The target was ureidoglycolate lyase (DAL3) from Saccharomyces cerevisiae.

Target sequence: MVTVVAETLTKESFEEYGTIISPDEEISRMQNLEKGANQGTAIKLLQVSQVENKSTSKVPNWNLFRCFPQPHLNRVFTQGSNQAISHSIKVLEKHPCSTQTFVPMGRTSAEVAYLVVVAKEIGNKPDLSTLRAFTCLGNQAVTYGLGTWHAPMIVLGKEEHLDFSVLIYESLDPDRPEKDCVEEHYSDGDVCIII

Starting antibody Fv, numbered sequentially along each chain: VH: QVQLVQSGAEVKKPGATVKISCKVSGYTFTDYRMHWVQQAPGKGLEWMGHINPNDGGTGYDPKFQGRVTITADTSTDTAYMELSSLRSEDTAVYYCARDRGFKYGYAFDIWGQGTLVTVSS VL: DIVMTQSPDSLAVSLGERATINCKSSQSVLWEENNKNYLAWYQQKPGQPPKLLIYWASTKESGVPDRFSGSGSGTDFTLTISSLQAEDVAVYYCQQYWMVWTFGQGTKLEQL

Predicted structure:
Amino acid sequence: MVTVVAETLTKESFEEYGTIISPDEEISRMQNLEKGANQGTAIKLLQVSQVENKSTSKVPNWNLFRCFPQPHLNRVFTQGSNQAISHSIKVLEKHPCSTQTFVPMGRTSAEVAYLVVVAKEIGNKPDLSTLRAFTCLGNQAVTYGLGTWHAPMIVLGKEEHLDFSVLIYESLDPDRPEKDCVEEHYSDGDVCIII
Amino acid sequence: QVQLVQSGAEVKKPGATVKISCKVSGYTFTDYRMHWVQQAPGKGLEWMGHINPNDGGTGYDPKFQGRVTITADTSTDTAYMELSSLRSEDTAVYYCARDRGFKYGYAFDIWGQGTLVTVSS
Amino acid sequence: DIVMTQSPDSLAVSLGERATINCKSSQSVLWEENNKNYLAWYQQKPGQPPKLLIYWASTKESGVPDRFSGSGSGTDFTLTISSLQAEDVAVYYCQQYWMVWTFGQGTKLEQL
């Protein structure tokens, strides 16, 4: 039995598992906020997330995920959770040949919109001693690193769904599904997140 | 003991259709994919296609696409390969073979005894 | 499509001597993250179906004698019989399963 308490998503806290796109964090770290892009109406930040491809495809897929909160998660959450809600993880998966980027659509920067659960690898399985969970705001995107174990996307909040644009290189070889996704399954209660 | 037993040799005329059976014993038929391999006389092995008996999913080499149909009957634990519009160059031994999935490399560990199909006018 | 090319097409080896068969793929069959090569070797004697010798490029199938070994990675692979026995006279095939399944053209091994 492994239980972890969800933390606030930050660039530093996530760096062992991948990269994130976190606009307010990025802007707050800048010493000079010049609108030098888009004819003076934008601030452009370069290379905020890393994408890698070890698949057989030269072209990435932009997939659309419409994700639905489970009933016990269909409520308002705040950063810095107080262990109010328990959620059981039944599967962790990895994409051994590509990074995978999830960009949420339809939630504000003020909303806790989704939960990311990640682990590093030991052998060919998730290392549960490195299991962490992060509450993510509606304007934050995550990129899972190559081979990073993660739960399927978990939606939080009162809205009926959360859409994601998902960037991943996929082989789409139905005969060798491990090229795109490897899964590890858990019994109910074996892996739990407190939100 | 695991066995793949194929139907007997056949003699066909050009333009005909042949259907070869491969009966499974000694393991759960729906647990593993079944492949079909052609070997013309004095030639090497050529993969034709496969079926997953669990869900009926198939895949074919483009060389045979459109002429080959692979099926499975889970009530009799039997896979079938049907090759239509036969030509003289289809004269070959045809094998069924099992793969055990990722853990064992998708390699073919058990083969049927082979079925000779002779196509002559 | 991945083309598998074996060399030589045939060879003759004295009993007790080493036999070496090479297999080259037109593109890599290596899954880099797991360091697994999607490659197998088969032995086929006249009138018999092929027999699996090696999978994952270097893992011997159960019951295969220790004199058989596989090596190589990416695009270049080798089957080695360290000390030829009379029963090893056969045709040998490599096979890739990274994309579909394709076999090499075969290598006939004869006793010198």
């Amino acid at each position: 039995m492994v239980t972890v308490v969800a933390e606030t998503l930050t660039k530093e806290s996530f760096e062992e598992y991948g990269t994130i796109i976190s606009p307010d964090e990025e802007i707050s770290r800048m010493q000079n906020l010049e609108k030098g892009a888009n004819q003076g109406t934008a601030i452009k930040l370069l290379q905020v997330s890393q994408v890698e491809n070890k698949s057989t495809s030269k072209v990435p897929n932009w997939n659309l995920f419409r994700c639905f909160p489970q009933p016990h998660l269909n409520r308002v959450f705040t950063q810095g959770s107080n262990q109010a809600i328990s959620h059981s993880i039944k599967v962790l998966e990895k994409h051994p040949c590509s990074t995978q980027t999830f960009v949420p659509m339809g939630r504000t920067s003020a909303e806790v919109a989704y939960l990311v659960v990640v682990a590093k690898e030991i052998g060919n399985k998730p290392d549960l001693s490195t299991l962490r969970a992060f509450t993510c705001l509606g304007n934050q995107a995550v990129t899972y690193g190559l081979g990073t174990w993660h739960a399927p996307m978990i939606v939080l909040g009162k809205e009926e769904h959360l859409d994601f644009s998902v960037l991943i290189y996929e082989s789409l070889d139905p005969d060798r599904p491990e090229k795109d996704c490897v899964e590890e399954h858990y019994s109910d209660g074996d892996v739990c997140i407190i939100i | 003991q695991v066995q793949l037993v194929q139907s007997g040799a056949e003699v066909k005329k050009p333009g005909a259709t042949v259907k070869i059976s491969c009966k499974v014993s000694g393991y759960t038929f729906t647990d593993y994919r079944m492949h079909w391999v052609q070997q013309a006389p004095g030639k090497g092995l050529e993969w034709m296609g496969h079926i997953n008996p669990n869900d009926g999913g198939t895949g074919y080499d483009p060389k045979f696409q459109g002429r080959v149909t692979i099926t499975a009957d889970t009530s009799t634990d039997t896979a079938y390969m049907e090759l239509s519009s036969l030509r003289s160059e289809d004269t070959a031994v045809y094998y069924c073979a099992r793969d055990r999935g990722f853990k064992y490399g998708y390699a073919f560990d058990i083969w049927g005894q082979g079925t000779l199909v002779t196509v002559s006018s | 499509d991945i083309v598998m090319t074996q060399s030589p097409d045939s060879l003759a080896v004295s009993l007790g001597e080493r036999a070496t068969i090479n297999c080259k793929s037109s593109q890599s069959v290596l899954w880099e993250e797991n360091n697994k090569n999607y490659l197998a070797w088969y032995q086929q004697k006249p009138g018999q179906p092929p027999k699996l010798l090696i999978y994952w490029a270097s893992t011997k199938e159960s019951g295969v004698p220790d004199r058989f070994s596989g090596s190589g990675s990416g695009t270049d692979f080798t089957l080695t019989i360290s000390s030829l026995q009379a029963e090893d006279v056969a045709v040998y095939y490599c096979q890739q399963y990274w994309m579909v399944w394709t076999f090499g053209q075969g290598t006939k091994l004869e006793q010198l």

All structures and binding outcomes here are computational estimates, and none has been measured.

## Design 1: VH 50 and VL 98

VH His50Tyr in CDR-H2 was paired with VL Trp98Leu in CDR-L3. The starting Fv had no reliable placement on the target, so the original contacts were unknown. The pair ranked lower, leaving the start as the incumbent. Its placement was also uncertain and offered no explanation.

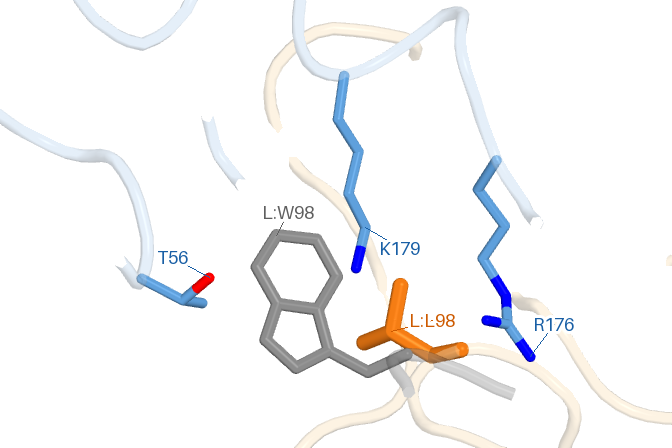
VL Trp98Leu is shown with the old side chain gray, the new one orange, and target Thr56, Arg176 and Lys179 blue. Throughout, dashed lines are the polar contacts of just the one model drawn; the text counts only contacts that most of the models share.

## Design 2: VL 99 and 101

VL Met99Tyr and Trp101His changed two CDR-L3 residues whose contacts were likewise unknown. Predicted binding was weaker than for the start, which was retained. No dependable structure emerged to implicate either mutation.

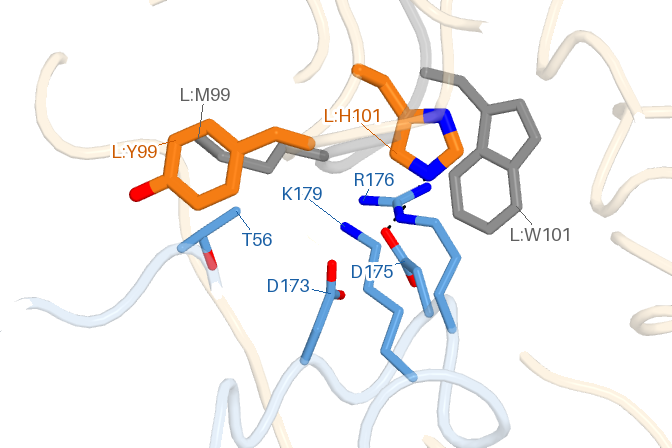
VL Met99Tyr and Trp101His appear with target residues including Asp173, Asp175 and Arg176.

## Design 3: VL 33 and 99

VL Glu33Asp shortened an acidic side chain in CDR-L1, and VL Met99Asp added one to CDR-L3, again at positions with no established contacts. The design ranked higher and became the incumbent.

The Fv now had a defined position. VL Asp33 formed a salt bridge with target Lys94 and rested against Pro96, though near the like-charged Glu121. VL Asp99 lay close to another acid, target Asp173. The salt bridge may have helped settle the complex, but the two mutations were not separated.

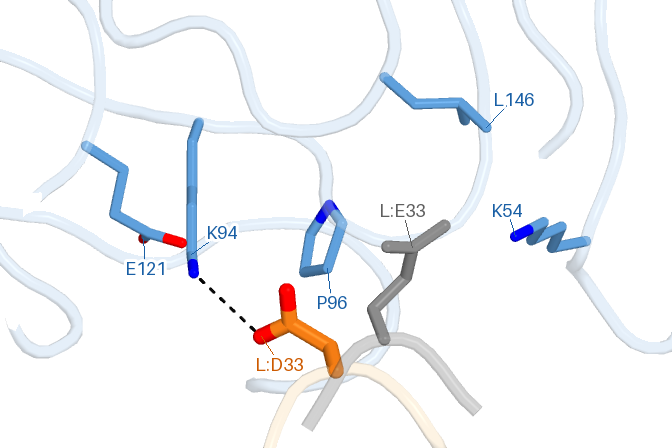
VL Glu33Asp is drawn with target residues including Lys94, Pro96 and Glu121.

## Design 4: VL 99

VL Asp99Gln removed the negative charge beside target Asp173. Predicted binding was far weaker, so aspartate stayed. The complex could no longer be modelled reliably. Aspartate may have supported the loop's shape despite the apparent repulsion, but its contacts did not explain the preference.

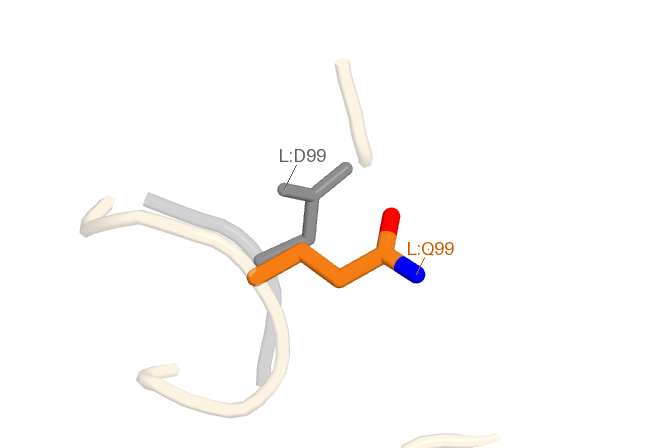
VL Asp99Gln is shown with the old binder overlaid on the new pose and no target residue near enough to draw.

## Design 5: VH 106 and VL 99

VH Tyr106His replaced a CDR-H3 ring that lay against target Arg176 and Glu178 and hydrogen-bonded to the latter. Alongside it, VL Asp99Met restored methionine at the position near target Asp173. The combination ranked far lower and was dropped. Its placement was uncertain, and losing either the tyrosine or the aspartate could have been responsible.

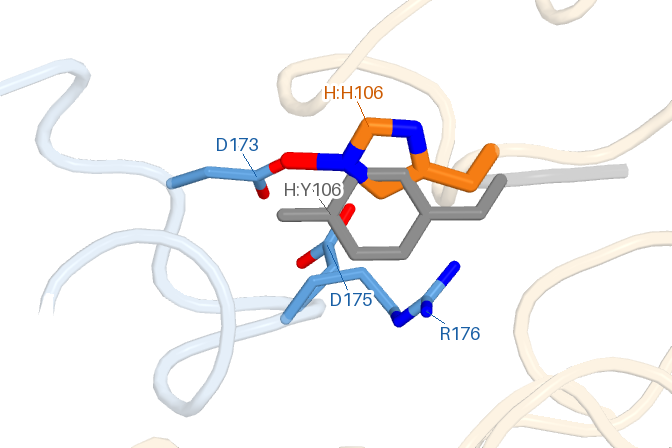
VH Tyr106His appears with target Asp173, Asp175 and Arg176, the old binder overlaid on the new pose.

## Design 6: VH 102

VH Phe102Trp enlarged a CDR-H3 ring that contacted target Glu178. The mutation was computed to be unfavorable, and the incumbent stood. No trustworthy binding mode remained, perhaps because the indole was too bulky.

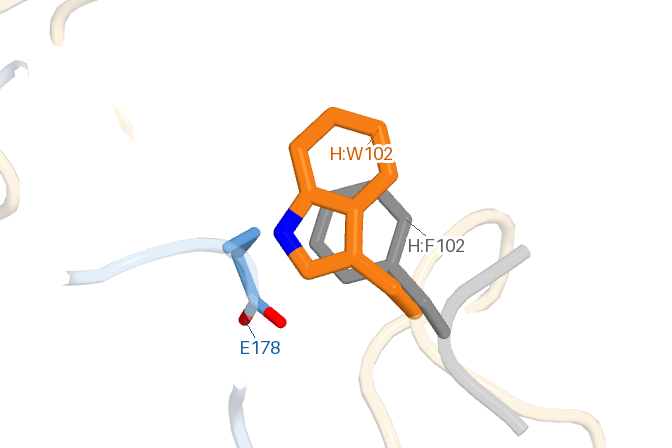
VH Phe102Trp is shown with target Glu178.

## Design 7: VH 106

VH Tyr106Met, made alone, exchanged the ring lying against target Arg176 and Glu178 for a flexible chain. This design was far inferior by the score, so tyrosine was kept. New contacts could not be assigned. Methionine probably replaced neither the flat packing surface nor the hydrogen bond to target Glu178.

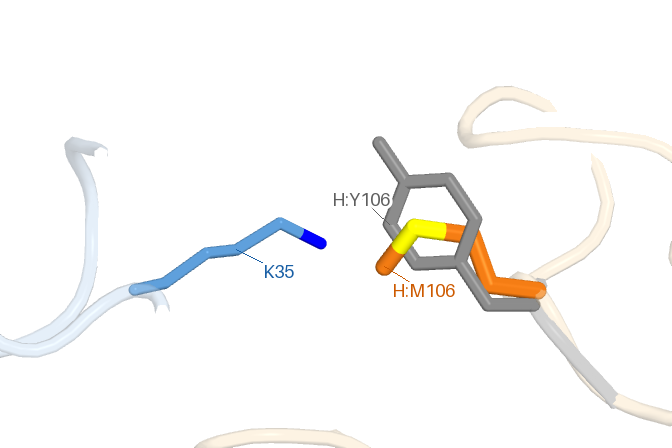
VH Tyr106Met is drawn with target Lys35, the old binder superimposed on the new pose.

## Design 8: VH 102

VH Phe102His substituted a smaller, more polar ring for the one touching target Glu178. The variant was predicted to bind far more weakly and was set aside. Its orientation was unresolved, and imidazole may have offered too little nonpolar surface to the glutamate's methylene groups.

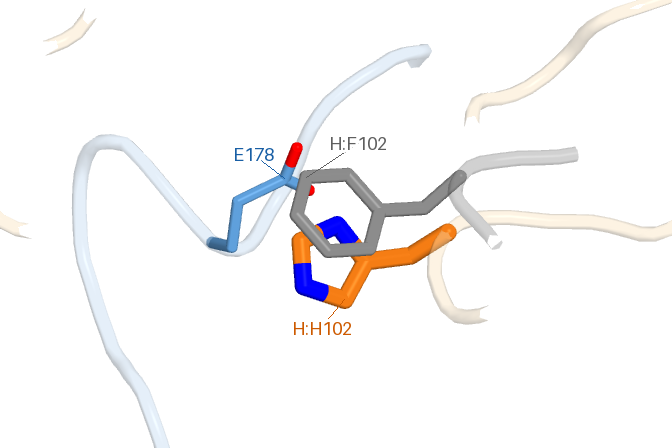
VH Phe102His appears with target Glu178.

## Design 9: VH 102

VH Phe102Tyr added a hydroxyl to the same ring beside target Glu178. Predicted binding was stronger, making this the incumbent.

The tyrosine still leaned on target Glu178, with no new hydrogen bond to the target. Elsewhere, VL Tyr38 lost its packing against target Arg176, and VL Asp99 was no longer close to target Asp173. The contacts did not clearly explain the gain. Tyrosine plausibly preserved the six-membered ring's fit while better suiting polar surroundings.

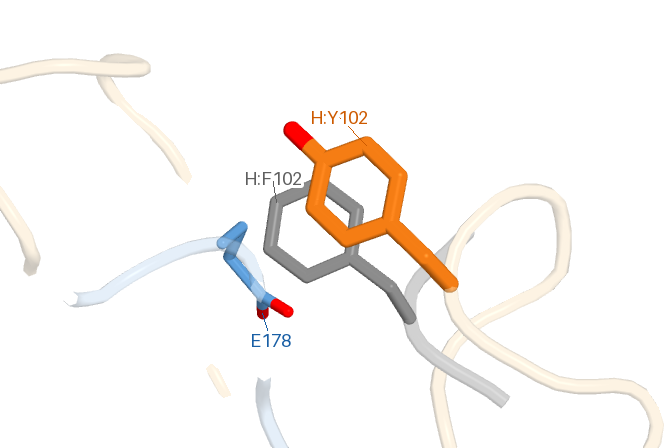
VH Phe102Tyr is drawn with target Glu178.

## Design 10: VH 50, VL 34 and 101

VH His50Lys replaced a residue that touched and hydrogen-bonded to target Asp175. VL Asn34Thr altered a CDR-L1 residue grazing target Asn124, and VL Trp101Gln removed a ring resting on target Asp175 and Arg176. Together they ranked far lower, and none was kept. The model gave no dependable contacts. Loss of the tryptophan's packing was a plausible cause, though not an isolated one.

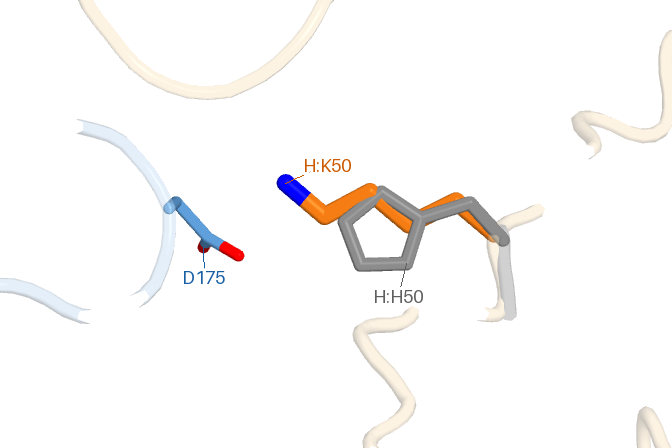
VH His50Lys is shown with target Asp175, the old binder overlaid on the new pose.

## Design 11: VL 31

VL Trp31Asn removed a large CDR-L1 ring spanning target Pro96, Cys97, Glu178 and Lys179. Predicted binding was essentially unchanged, and the incumbent remained.

Asparagine only brushed target Glu178. However, target Arg176 regained packing from VL Tyr38 and gained a backbone hydrogen bond with VL Val100, while VL Asp99 again approached target Asp173. The added Arg176 contacts may have offset the lost surface.

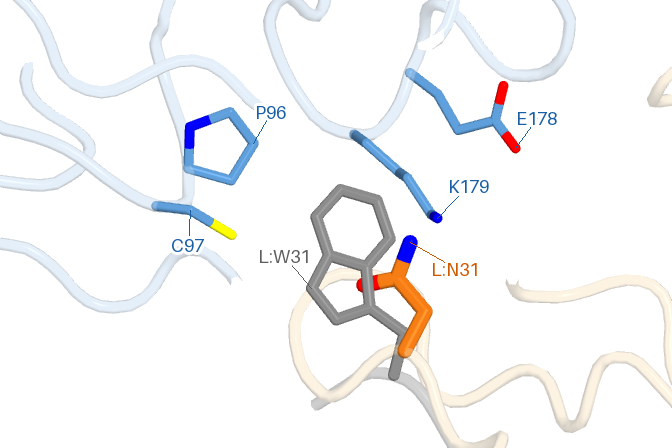
VL Trp31Asn appears with target Pro96, Cys97, Glu178 and Lys179.

## Design 12: VH 50, VL 33 and 98

VH His50Lys, at the hydrogen bond to target Asp175, was combined with VL Asp33Thr, at the salt bridge to target Lys94, and VL Trp98Ala. That tryptophan lay against target Lys179 and made backbone hydrogen bonds to Arg176 and Lys179. The set was inferior by the score and was not carried forward.

VH Lys50 formed a salt bridge with target Asp175, and VL Val100 gained a backbone hydrogen bond to target Arg176. VL Thr33 touched target Pro96 but lost the bridge, while VL Ala98 kept only the backbone bonds. The VL losses probably outweighed the gains.

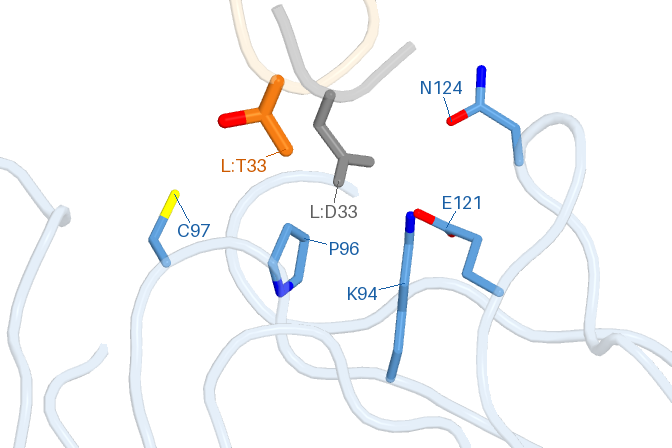
VL Asp33Thr is drawn with target residues including Lys94, Pro96 and Glu121.

## Design 13: VL 98

VL Trp98Met changed only the side chain resting on target Lys179. The design was predicted to bind more weakly, so tryptophan stayed.

Methionine preserved the backbone hydrogen bonds but not the packing. VL Trp31 also lost contact with target Cys97, while VL Asn34 gained a backbone hydrogen bond to target Asn124. A broad ring seemed better suited to lie along the lysine's aliphatic chain.

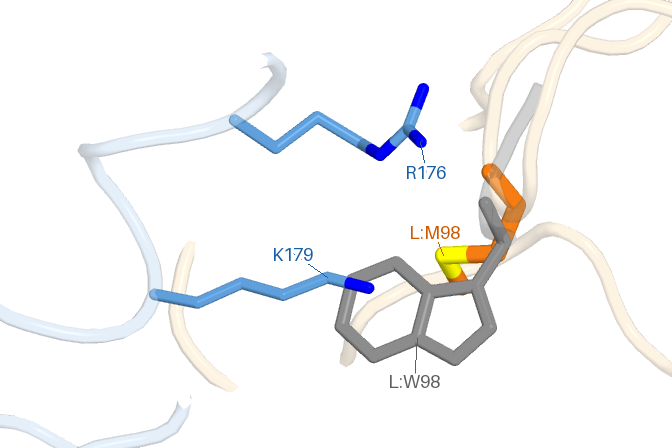
VL Trp98Met is shown with target Arg176 and Lys179.

## Design 14: VH 50 and 59, VL 31

In CDR-H2, VH His50Arg replaced the hydrogen-bond partner of target Asp175, and VH Gly59Arg added a side chain where there had been no consistent contact. VL Trp31Tyr changed the ring covering target Pro96, Cys97, Glu178 and Lys179. Predicted binding was far stronger, and the design became the incumbent.

Both arginines formed salt bridges with target Asp175, and VH Arg59 also bridged to target Asp173, despite lying near the positive Arg176. VL Tyr31 lost target Pro96, kept the other packing and hydrogen-bonded to the Glu178 backbone. VL Tyr38 again met target Arg176, and VL Asp99 was again near target Asp173. Charge matching at the acidic patch probably contributed, although no mutation was tested alone.

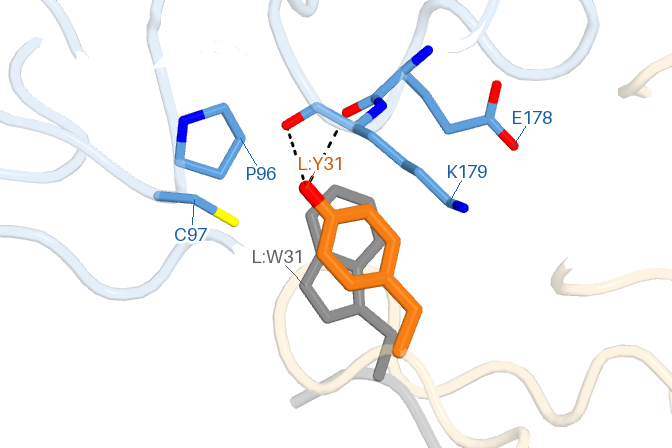
VL Trp31Tyr appears with target Pro96, Cys97, Glu178 and Lys179.

## What the predictions favored

Design 14 was the best overall and ranked far higher than the start. It carried VH His50Arg, Gly59Arg and Phe102Tyr with VL Trp31Tyr, Glu33Asp and Met99Asp.

Final sequence: VH: QVQLVQSGAEVKKPGATVKISCKVSGYTFTDYRMHWVQQAPGKGLEWMGRINPNDGGTRYDPKFQGRVTITADTSTDTAYMELSSLRSEDTAVYYCARDRGYKYGYAFDIWGQGTLVTVSS VL: DIVMTQSPDSLAVSLGERATINCKSSQSVLYEDNNKNYLAWYQQKPGQPPKLLIYWASTKESGVPDRFSGSGSGTDFTLTISSLQAEDVAVYYCQQYWDVWTFGQGTKLEQL

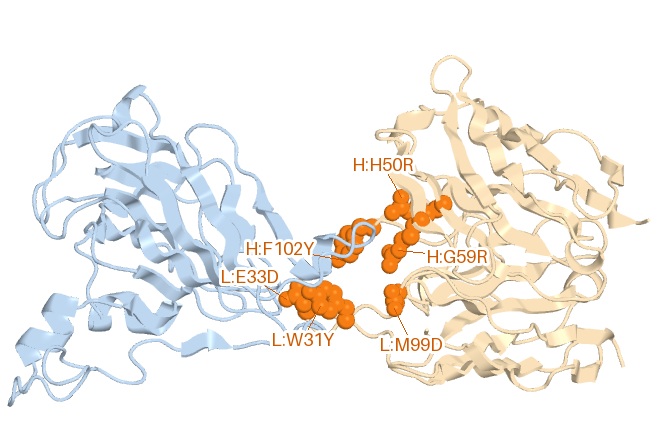
The final complex is shown with the target pale blue, the binder pale orange, and side chains that differ from the start as orange spheres.

The modelled interface centered on target Asp173 to Lys179. The predictions favored positive side chains facing its aspartates, supplied by VH Arg33, Arg50 and Arg59, although lysine at VH 50 appeared only in lower-ranking combinations. They also favored tyrosines around target Glu178, with VH Tyr102 packing against it and VH Tyr106, VL Tyr31 and VL Tyr38 adding hydrogen bonds. Of these positions, VL 31 also tolerated asparagine.

CDR-L3 held target Arg176 and Lys179 through backbone hydrogen bonds, with VL Trp98 against target Lys179 and VL Trp101 against target Asp175. In CDR-L1, VL Asp33 supplied the acid for target Lys94.

The predictions argued against replacing VH Tyr106 or VL Trp98, and against histidine or tryptophan at VH 102. Changes to VL Asp33 or Trp101 also ranked lower, but only in combinations. VL Asp99 was favored despite its acidic neighbor, so an apparent charge clash was not sufficient reason to remove it.